# Fitting a minibinder to a Telluribacter response regulator

This site on a Telluribacter response regulator poses a mixed chemical problem. Oily helical side chains lie among acidic ones, beside a strand with backbone groups available for hydrogen bonding. A binder has to cover the hydrophobic surface without stranding the polar groups.

Target sequence: MIKNCLLIDDDIEDNFLFASALQEVAPSMVLDIEDSSVRALKRLQQDHQYCPELIFLDLNMPVLDGKECLVELRKIERFKKVPIIIYSTSSYKKDIVETEQLGSSGYIIKPSGYKEIVAKLREALYSFSGTDTKNTMDAGSI

Starting 64-residue binder: MTALERADERFARKYGLSERTQEHVREQGRKSPRAAFIAYRTFVRIRANRGRGVRIDHPAIARA

Computed backbone of the complex, before any changes:
Amino acid sequence: MIKNCLLIDDDIEDNFLFASALQEVAPSMVLDIEDSSVRALKRLQQDHQYCPELIFLDLNMPVLDGKECLVELRKIERFKKVPIIIYSTSSYKKDIVETEQLGSSGYIIKPSGYKEIVAKLREALYSFSGTDTKNTMDAGSI
Amino acid sequence: MTALERADERFARKYGLSERTQEHVREQGRKSPRAAFIAYRTFVRIRANRGRGVRIDHPAIARA
């Protein structure tokens, strides 16, 4: 079961709404927020003991944007299979397709309302709980 | 306008909150005083830790 996640997003209000929604959906889950993609990447590259099990990643960030961050995250061996979900205001099909090609595990367009954020996070957490390996989803194959 | 609603408006003005964020805070206050407190503390903690990263670990947030 996923017990911790990391949100990389420079917007304080989006971070607040996300944290509130996650507390409602999964009150036992630990959330780390990094409001700088550069700092987040340095932490993940340098602190080998820090292993978030799920990453939500904004696209529009200064200095190192979300697509650049995604590329660098996938170069880190321990994050090659960690789900990275794009969480962005962008609805452009180009962004959705490009991030998938760069290795994203999903794409959530930031909803305008809080209740919709809750619904999207609930759906996402259910999807990645259900994508646990053969031990939880395997019908009879042990 | 109730006293809680006036406090929510004061909070929103102090931090320049968008209408969407203000509505969320008001909704928490309608649920309970504890929900409003948690919302206020969560926002303040995220803002106070800008540039350093922050961990949100409910109920650890509620204790701080």
């Amino acid at each position: 079961m996923i017990k911790n996640c990391l949100l990389i997003d420079d917007d304080i209000e989006d971070n607040f709404l996300f944290a509130s929604a996650l507390q409602e959906v999964a009150p036992s889950m630990v959330l780390d927020i990094e409001d700088s993609s550069v700092r987040a990447l340095k932490r993940l590259q340098q602190d080998h003991q820090y292993c978030p099990e799920l990453i939500f990643l904004d696209l529009n960030m200064p200095v190192l944007d979300g697509k650049e961050c995604l590329v660098e995250l996938r170069k880190i061996e321990r994050f090659k299979k960690v789900p990275i979900i794009i969480y962005s205001t962008s609805s452009y099909k180009k962004d959705i397709v490009e991030t998938e090609q760069l290795g994203s595990s999903g794409y959530i367009i930031k909803p305008s309302g809080y209740k919709e954020i809750v619904a999207k996070l609930r759906e996402a957490l259910y999807s990645f709980s259900g994508t646990d390996t053969k031990n939880t989803m395997d019908a009879g194959s042990i | 306008m109730t006293a809680l609603e006036r406090a929510d408006e004061r909070f929103a003005r102090k931090y320049g909150l968008s209408e969407r964020t203000q509505e969320h805070v008001r909704e928490q206050g309608r649920k309970s005083p504890r929900a409003a407190f948690i919302a206020y503390r969560t926002f303040v903690r995220i803002r106070a830790n800008r540039g350093r990263g922050v961990r949100i670990d409910h109920p650890a947030i509620a204790r701080a």

Every complex here is a computer model, and every binding outcome is a prediction rather than a measurement.

Initially, the binder's second and third helices surround target F16, its S18 and T21 hydrogen-bond to target E13, and its short strand pairs with target L31 and I33. Each candidate adds substitutions to the working design, the best so far, and is compared with it. Substitutions always refer to the binder.

## R52N and I56V

Problem: Do these substitutions make the binder stick better?

Solution: No, predicted binding is worse. Loop position 52 only grazes target D35 and R39 with either residue. V56 keeps the strand's backbone bond to target L31 and adds contact with L31 and I33, so the contacts leave the decline unexplained.

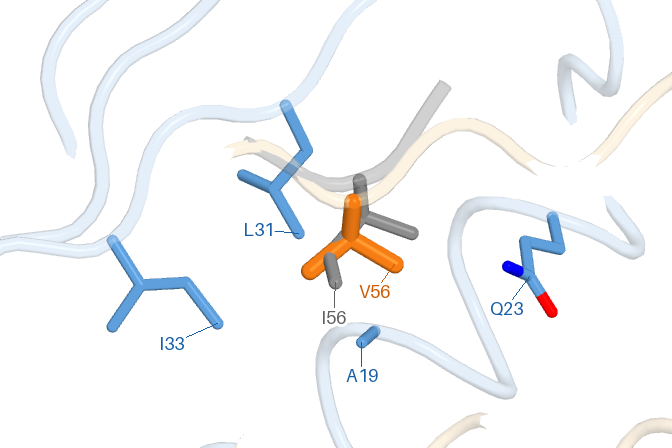
I56V near target L31 and I33, with the old side chain gray, the new one orange and target residues blue. The close-ups each come from a single predicted structure, whose polar contacts are dashed; the text goes by what most predictions agree on, which may be fewer bonds.

## R20K, T42L, V54P and H58L

Problem: Is this variant a stronger binder?

Solution: No, it is predicted to be weaker. K20 adds a hydrogen bond to the backbone of target P111, L42 reaches target A19 and S20, and L58 spreads across target L22, P27 and M29. P54 still pairs with target I33, but proline may strain the strand, offsetting these gains.

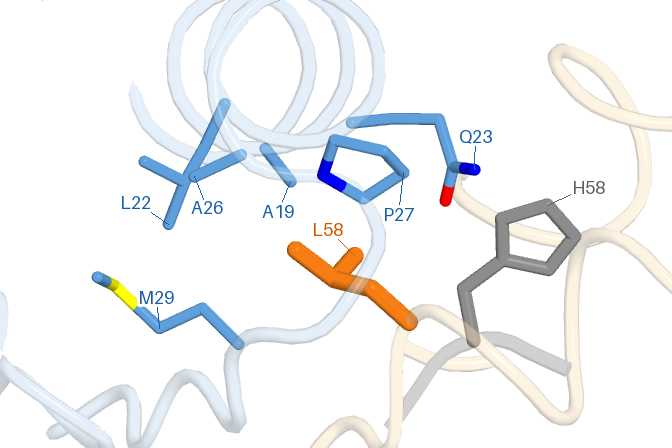
H58L beside target L22, Q23, P27 and M29.

## L17E and R55L

Problem: Which way does binding move?

Solution: Sharply downward, by prediction. On the strand, L55 still touches target V30 and D32 but cannot form arginine's salt bridge to D32. In the loop, E17 has no steady contact and puts negative charge near target E13. Either could hurt.

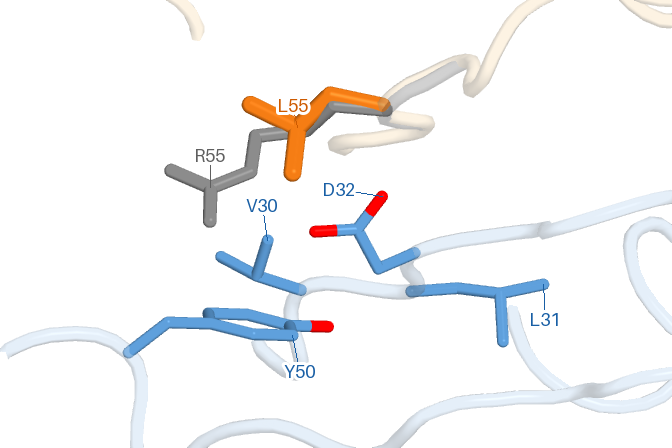
R55L beside target V30 and D32.

## I38Q and V54L

Problem: Does this pair improve the binder's hold?

Solution: No, computed binding stays roughly where it was. Helix position 38 remains marginal to target Q23. L54 loses side-chain contact with target I33 but keeps the backbone bond, which may matter more.

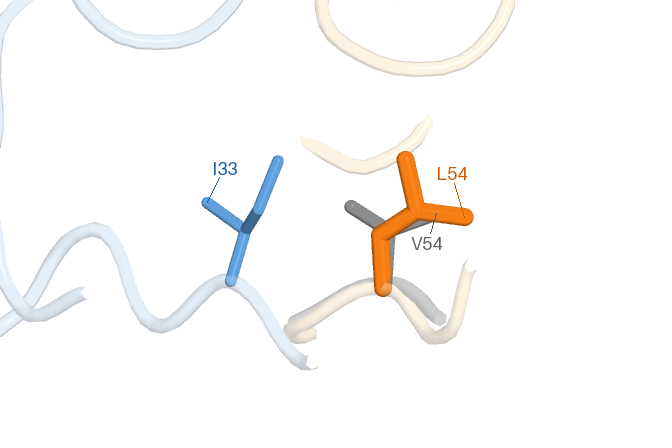
V54L beside target I33.

## V25P and I46L

Problem: Does this variant bind more strongly?

Solution: No, it is predicted to be far weaker. In the third helix, L46 gains target I12 but loses I33. P25 still touches target F16, although proline removes a backbone hydrogen-bond donor and may distort the second helix.

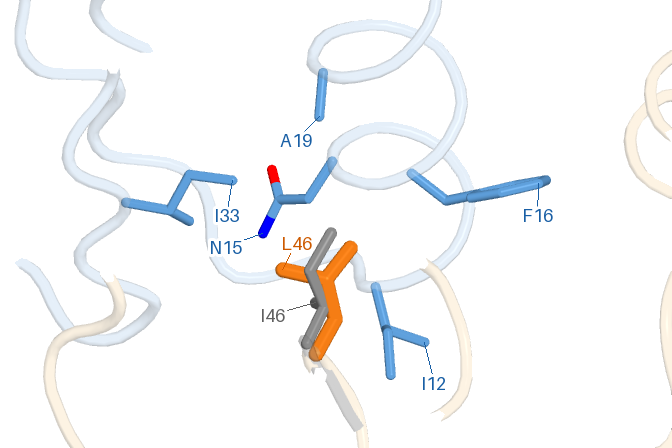
I46L among target I12, N15, F16 and I33.

## T21A, F43L, I46L and R52K

Problem: In which direction does binding change?

Solution: Steeply downward in the model. A21 cannot hydrogen-bond to target E13, and binder L43 and R50 lose target I12, while K52 gains a backbone bond to target R39. L46 keeps target I33 here, so losing that contact cannot explain every decline with leucine.

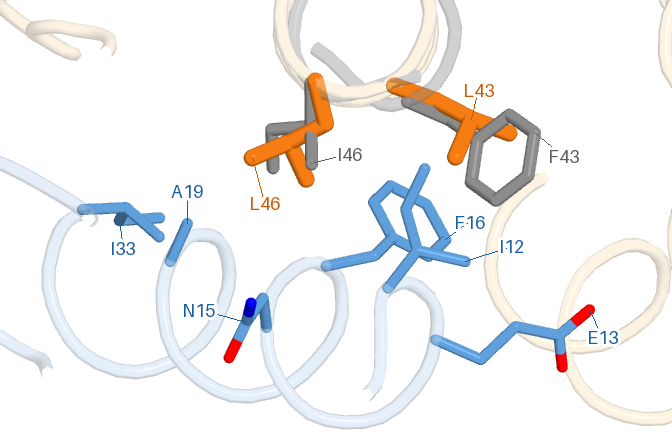
I46L and F43L near target I12, F16 and I33.

## I46L and R52W

Problem: Do these substitutions help the binder stick?

Solution: No, predicted binding is much worse. L46 trades target I33 for I12, binder R50 loses I12, and W52 hardly engages the target. Three large declines now share I46L, suggesting that isoleucine's branching fits better, though none isolates it.

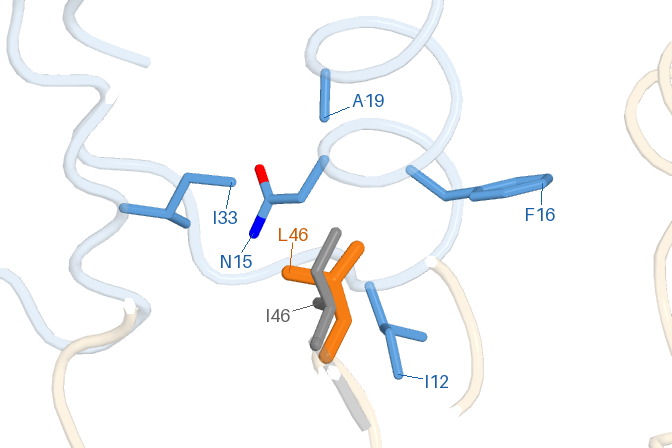
I46L between target I12, F16 and I33.

## T21R and I56Y

Problem: Is this a stronger binder?

Solution: No, it is predicted to be far weaker, and its placement is uncertain. T21 had contacted target E13 and F16, while I56 paired with target L31. The larger replacements may crowd these sites.

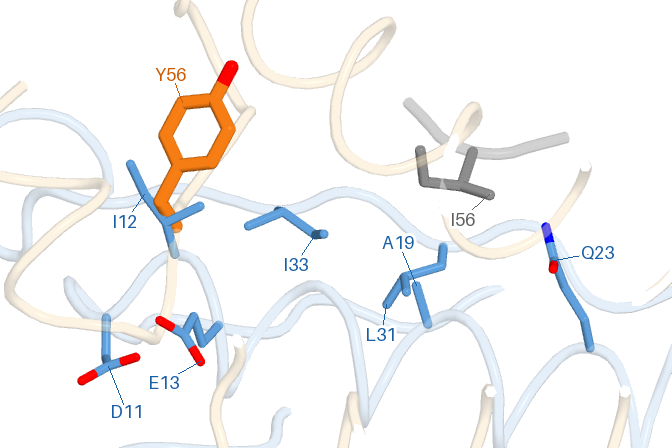
I56Y laid onto the earlier design's pose, near target A19, Q23, L31 and I33.

## S18A and G51M

Problem: What happens to binding?

Solution: It falls steeply in the prediction, with no reliable arrangement of the complex. Alanine lacks the hydroxyl that S18 offered target E13. Methionine may disfavor the loop shape that let the G51 backbone bond to target D35 and R39.

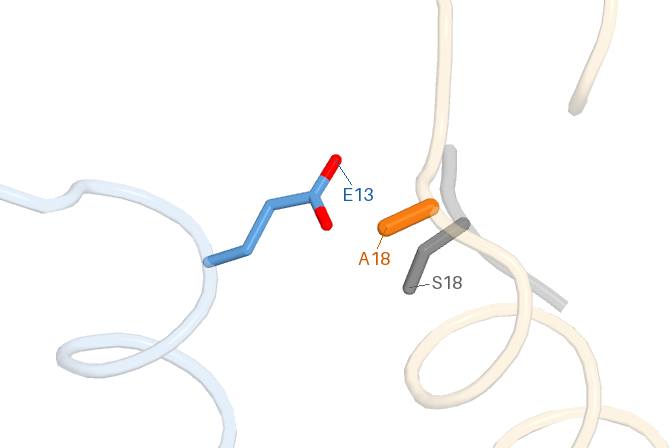
S18A beside target E13.

## G16N, S18H, R20E and D57Y

Problem: Does this set make the binder stick better?

Solution: No, modelled binding is much worse. H18 keeps the hydrogen bonds to target E13, and positions 16 and 57 keep similar contacts. E20 largely withdraws from target L17 and S112, and its negative charge may suit this acidic neighborhood poorly.

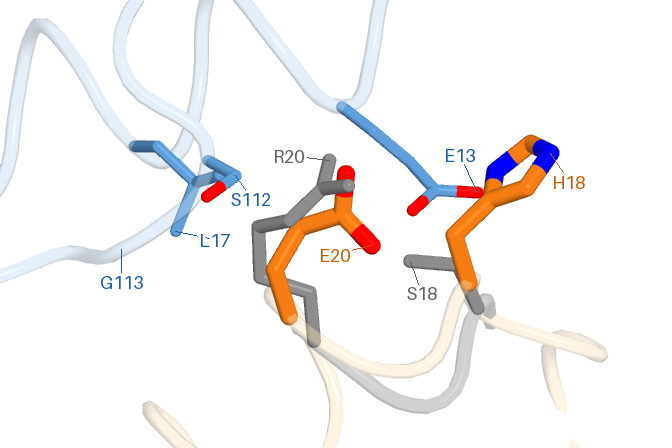
R20E and S18H near target E13, L17 and S112.

## G51Y and R52W

Problem: Is this variant's binding stronger?

Solution: No, it is predicted to be far weaker, without a dependable pose. Two large rings enter the loop beside target D35 and R39. Both candidates replacing G51 lose a clear placement, hinting that glycine's flexibility matters, though each carries another substitution.

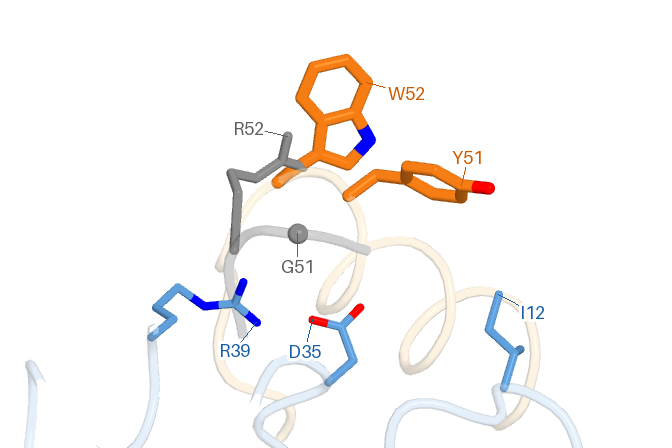
R52W and G51Y laid onto the earlier design's pose, near target I12, D35 and R39.

## H24F, V25L, R47N and V54A

Problem: Which direction does binding take?

Solution: Upward: predicted binding improves. F24 gives up histidine's hydrogen bond to target S20 but keeps contact with F16, L17, S20 and Y114, a largely hydrophobic patch that plausibly prefers phenylalanine. L25 stays against target F16, N47 engages target I12, and A54 keeps only its backbone bond to target I33. Credit cannot be divided, and all four enter the working design.

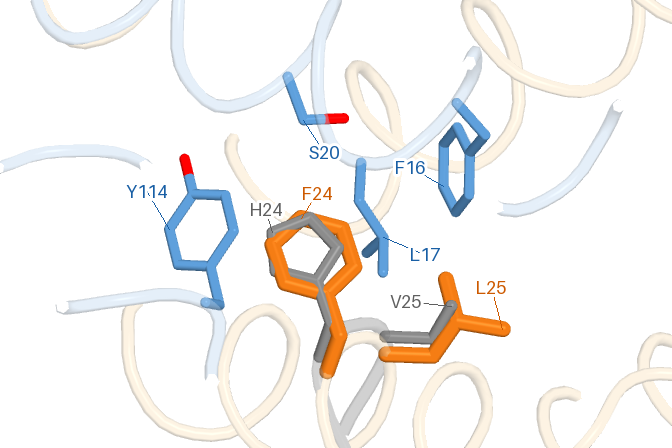
H24F and V25L near target F16, L17, S20 and Y114.

## T42Y and H58L

Problem: Does this pair tighten the binder's grip?

Solution: No, predicted binding is much worse. Y42 covers more of the target helix but loses threonine's hydrogen bond to target Q23. L58 adds target L22 and M29, while binder I56 and D57 lose contacts. The new side chains may be displacing their neighbors.

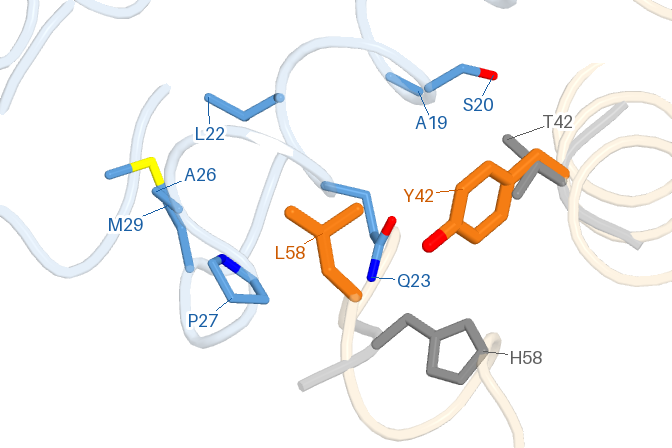
H58L and T42Y near target A19, S20, L22, Q23 and M29.

## A54V and P59A

Problem: Is this variant a stronger binder?

Solution: No, it is expected to bind about as well. V54 restores side-chain contact with target I33, and A59 just brushes target P27. Other contacts come and go. Side-chain packing at 54 again appears secondary.

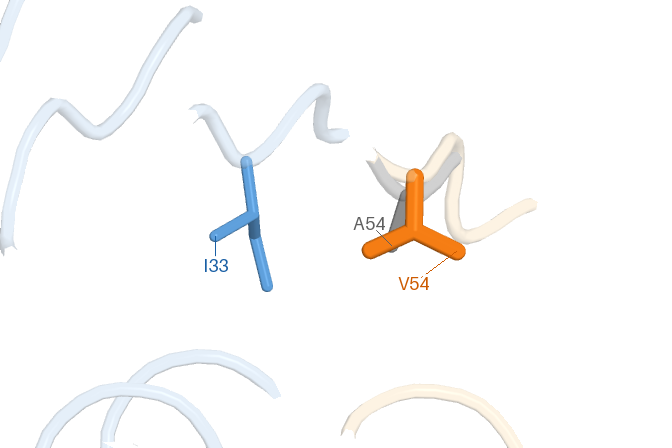
A54V beside target I33.

## L17V, R50Y, A54S and P59T

Problem: Which way does binding shift?

Solution: Downward, by prediction. Binder Y50 adds a bond to the backbone of target D10, S54 keeps the strand pairing, and T59 is peripheral. However, V17 retreats from target E13, and binder I46 and N47 lose target I12, which may outweigh the gain.

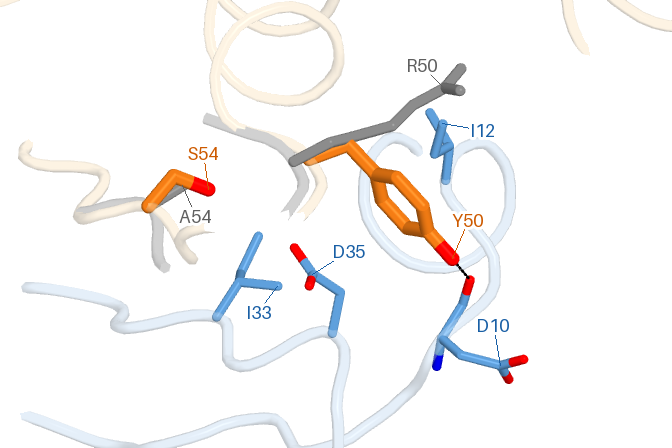
R50Y and A54S near target D10, I12, I33 and D35.

## F24Y, A39V, I46F and I56V

Problem: Do these substitutions improve sticking?

Solution: No, computed binding is much worse, and the binder finds no convincing position. Residues 24, 39 and 46 all touched target F16 and all grow larger, so overcrowding is plausible. V56 also alters the strand beside target L31.

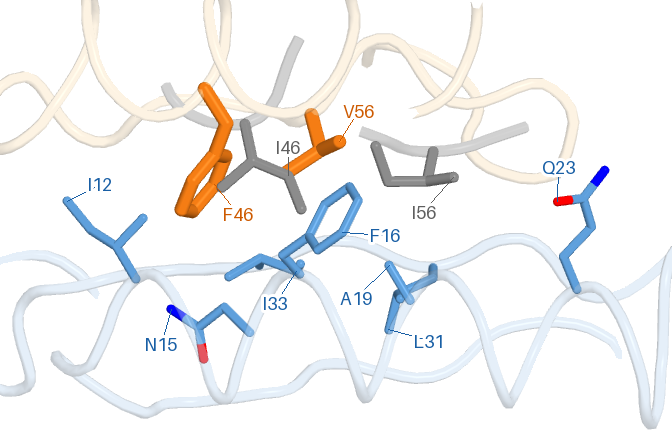
I46F and I56V near target I12, F16, L31 and I33.

## R20Y and R52E

Problem: Does this variant bind more tightly?

Solution: No, it is predicted to be weaker. Y20 bonds to the backbone of target S112 and Y114 but forfeits the salt bridge that R20 makes with target D14 in the working design. E52 remains peripheral. Losing two positive charges near acidic residues may be the cost.

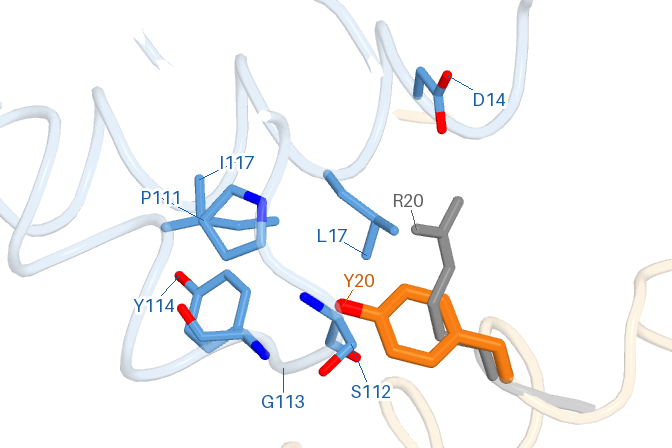
R20Y near target D14, L17, S112 and Y114.

## F43Y and P59E

Problem: In which direction does binding move?

Solution: Upward: modelled binding improves. Y43 preserves the aromatic contact with target I12 and F16. At the fourth helix, E59 reaches target S28, where proline had no steady partner, and H58 gains target A19. These additions may outweigh lost contacts with target Q23 and V30. Both substitutions join the working design.

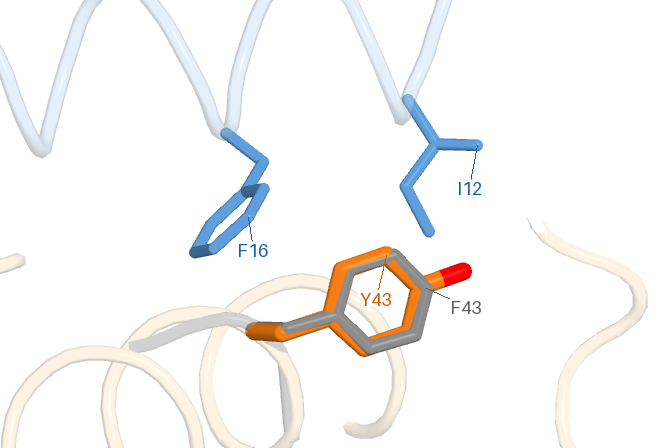
F43Y beside target I12 and F16.

## D8N and A36V

Problem: Does this pair make the binder stick better?

Solution: Yes, predicted binding improves. Neither helical position steadily touches the target, before or after. Binder H58 gains target L22 while L25 loses target F16, which explains little. An indirect effect on folding or overall charge is possible. Both substitutions are kept.

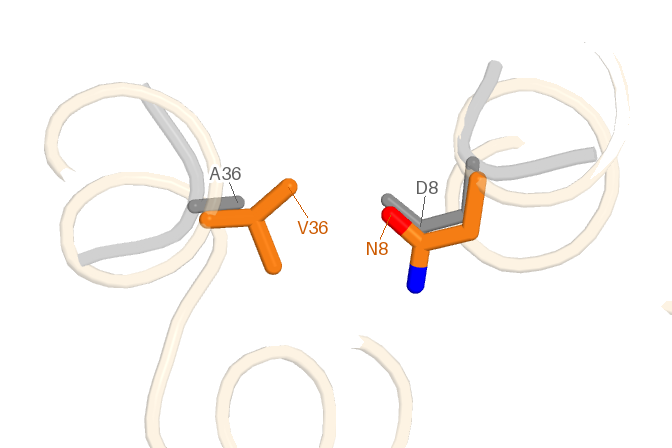
D8N and A36V, with no target residue close enough to be drawn.

## What this target wants from a binder

The best design carries D8N, H24F, V25L, A36V, F43Y, R47N, V54A and P59E. It is predicted to bind far better than the start, with a confidently modelled interface.

Final sequence: MTALERANERFARKYGLSERTQEFLREQGRKSPRAVFIAYRTYVRINANRGRGARIDHEAIARA

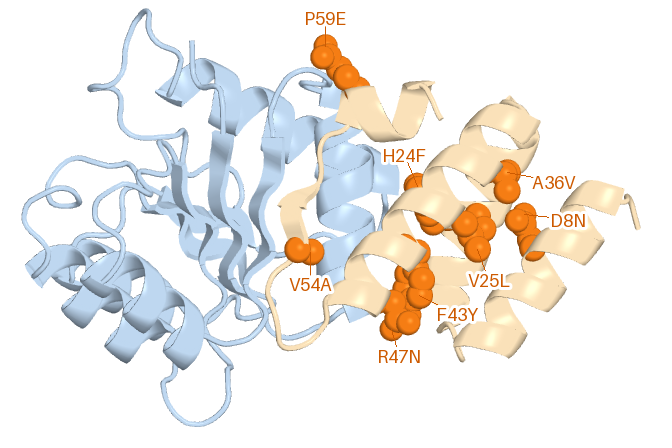
The whole final complex, with the target pale blue, the binder pale orange and side chains that differ from the start as orange spheres.

The predictions favor a snug, mostly hydrophobic cover over target I12, F16 and L17: aromatic rings at binder 24 and 43, small residues at 39 and 42, and isoleucine at 46. Around it, they favor hydroxyls at binder 18 and 21 for target E13, and arginines at 20 and 55 for target D14 and D32.

Along the target strand, the favored arrangement uses backbone bonds from binder G51, position 54 and I56, with some freedom in the side chain at 54. Binder H58 and E59 extend the interface over target A19 to S28.

The models argue against replacing G51, I46 or the two salt-bridging arginines, adding bulk beside target F16, and putting proline into the second helix or the strand. Extra contacts alone do not ensure better predicted binding. Because every candidate combines substitutions, these preferences for individual positions remain inferences.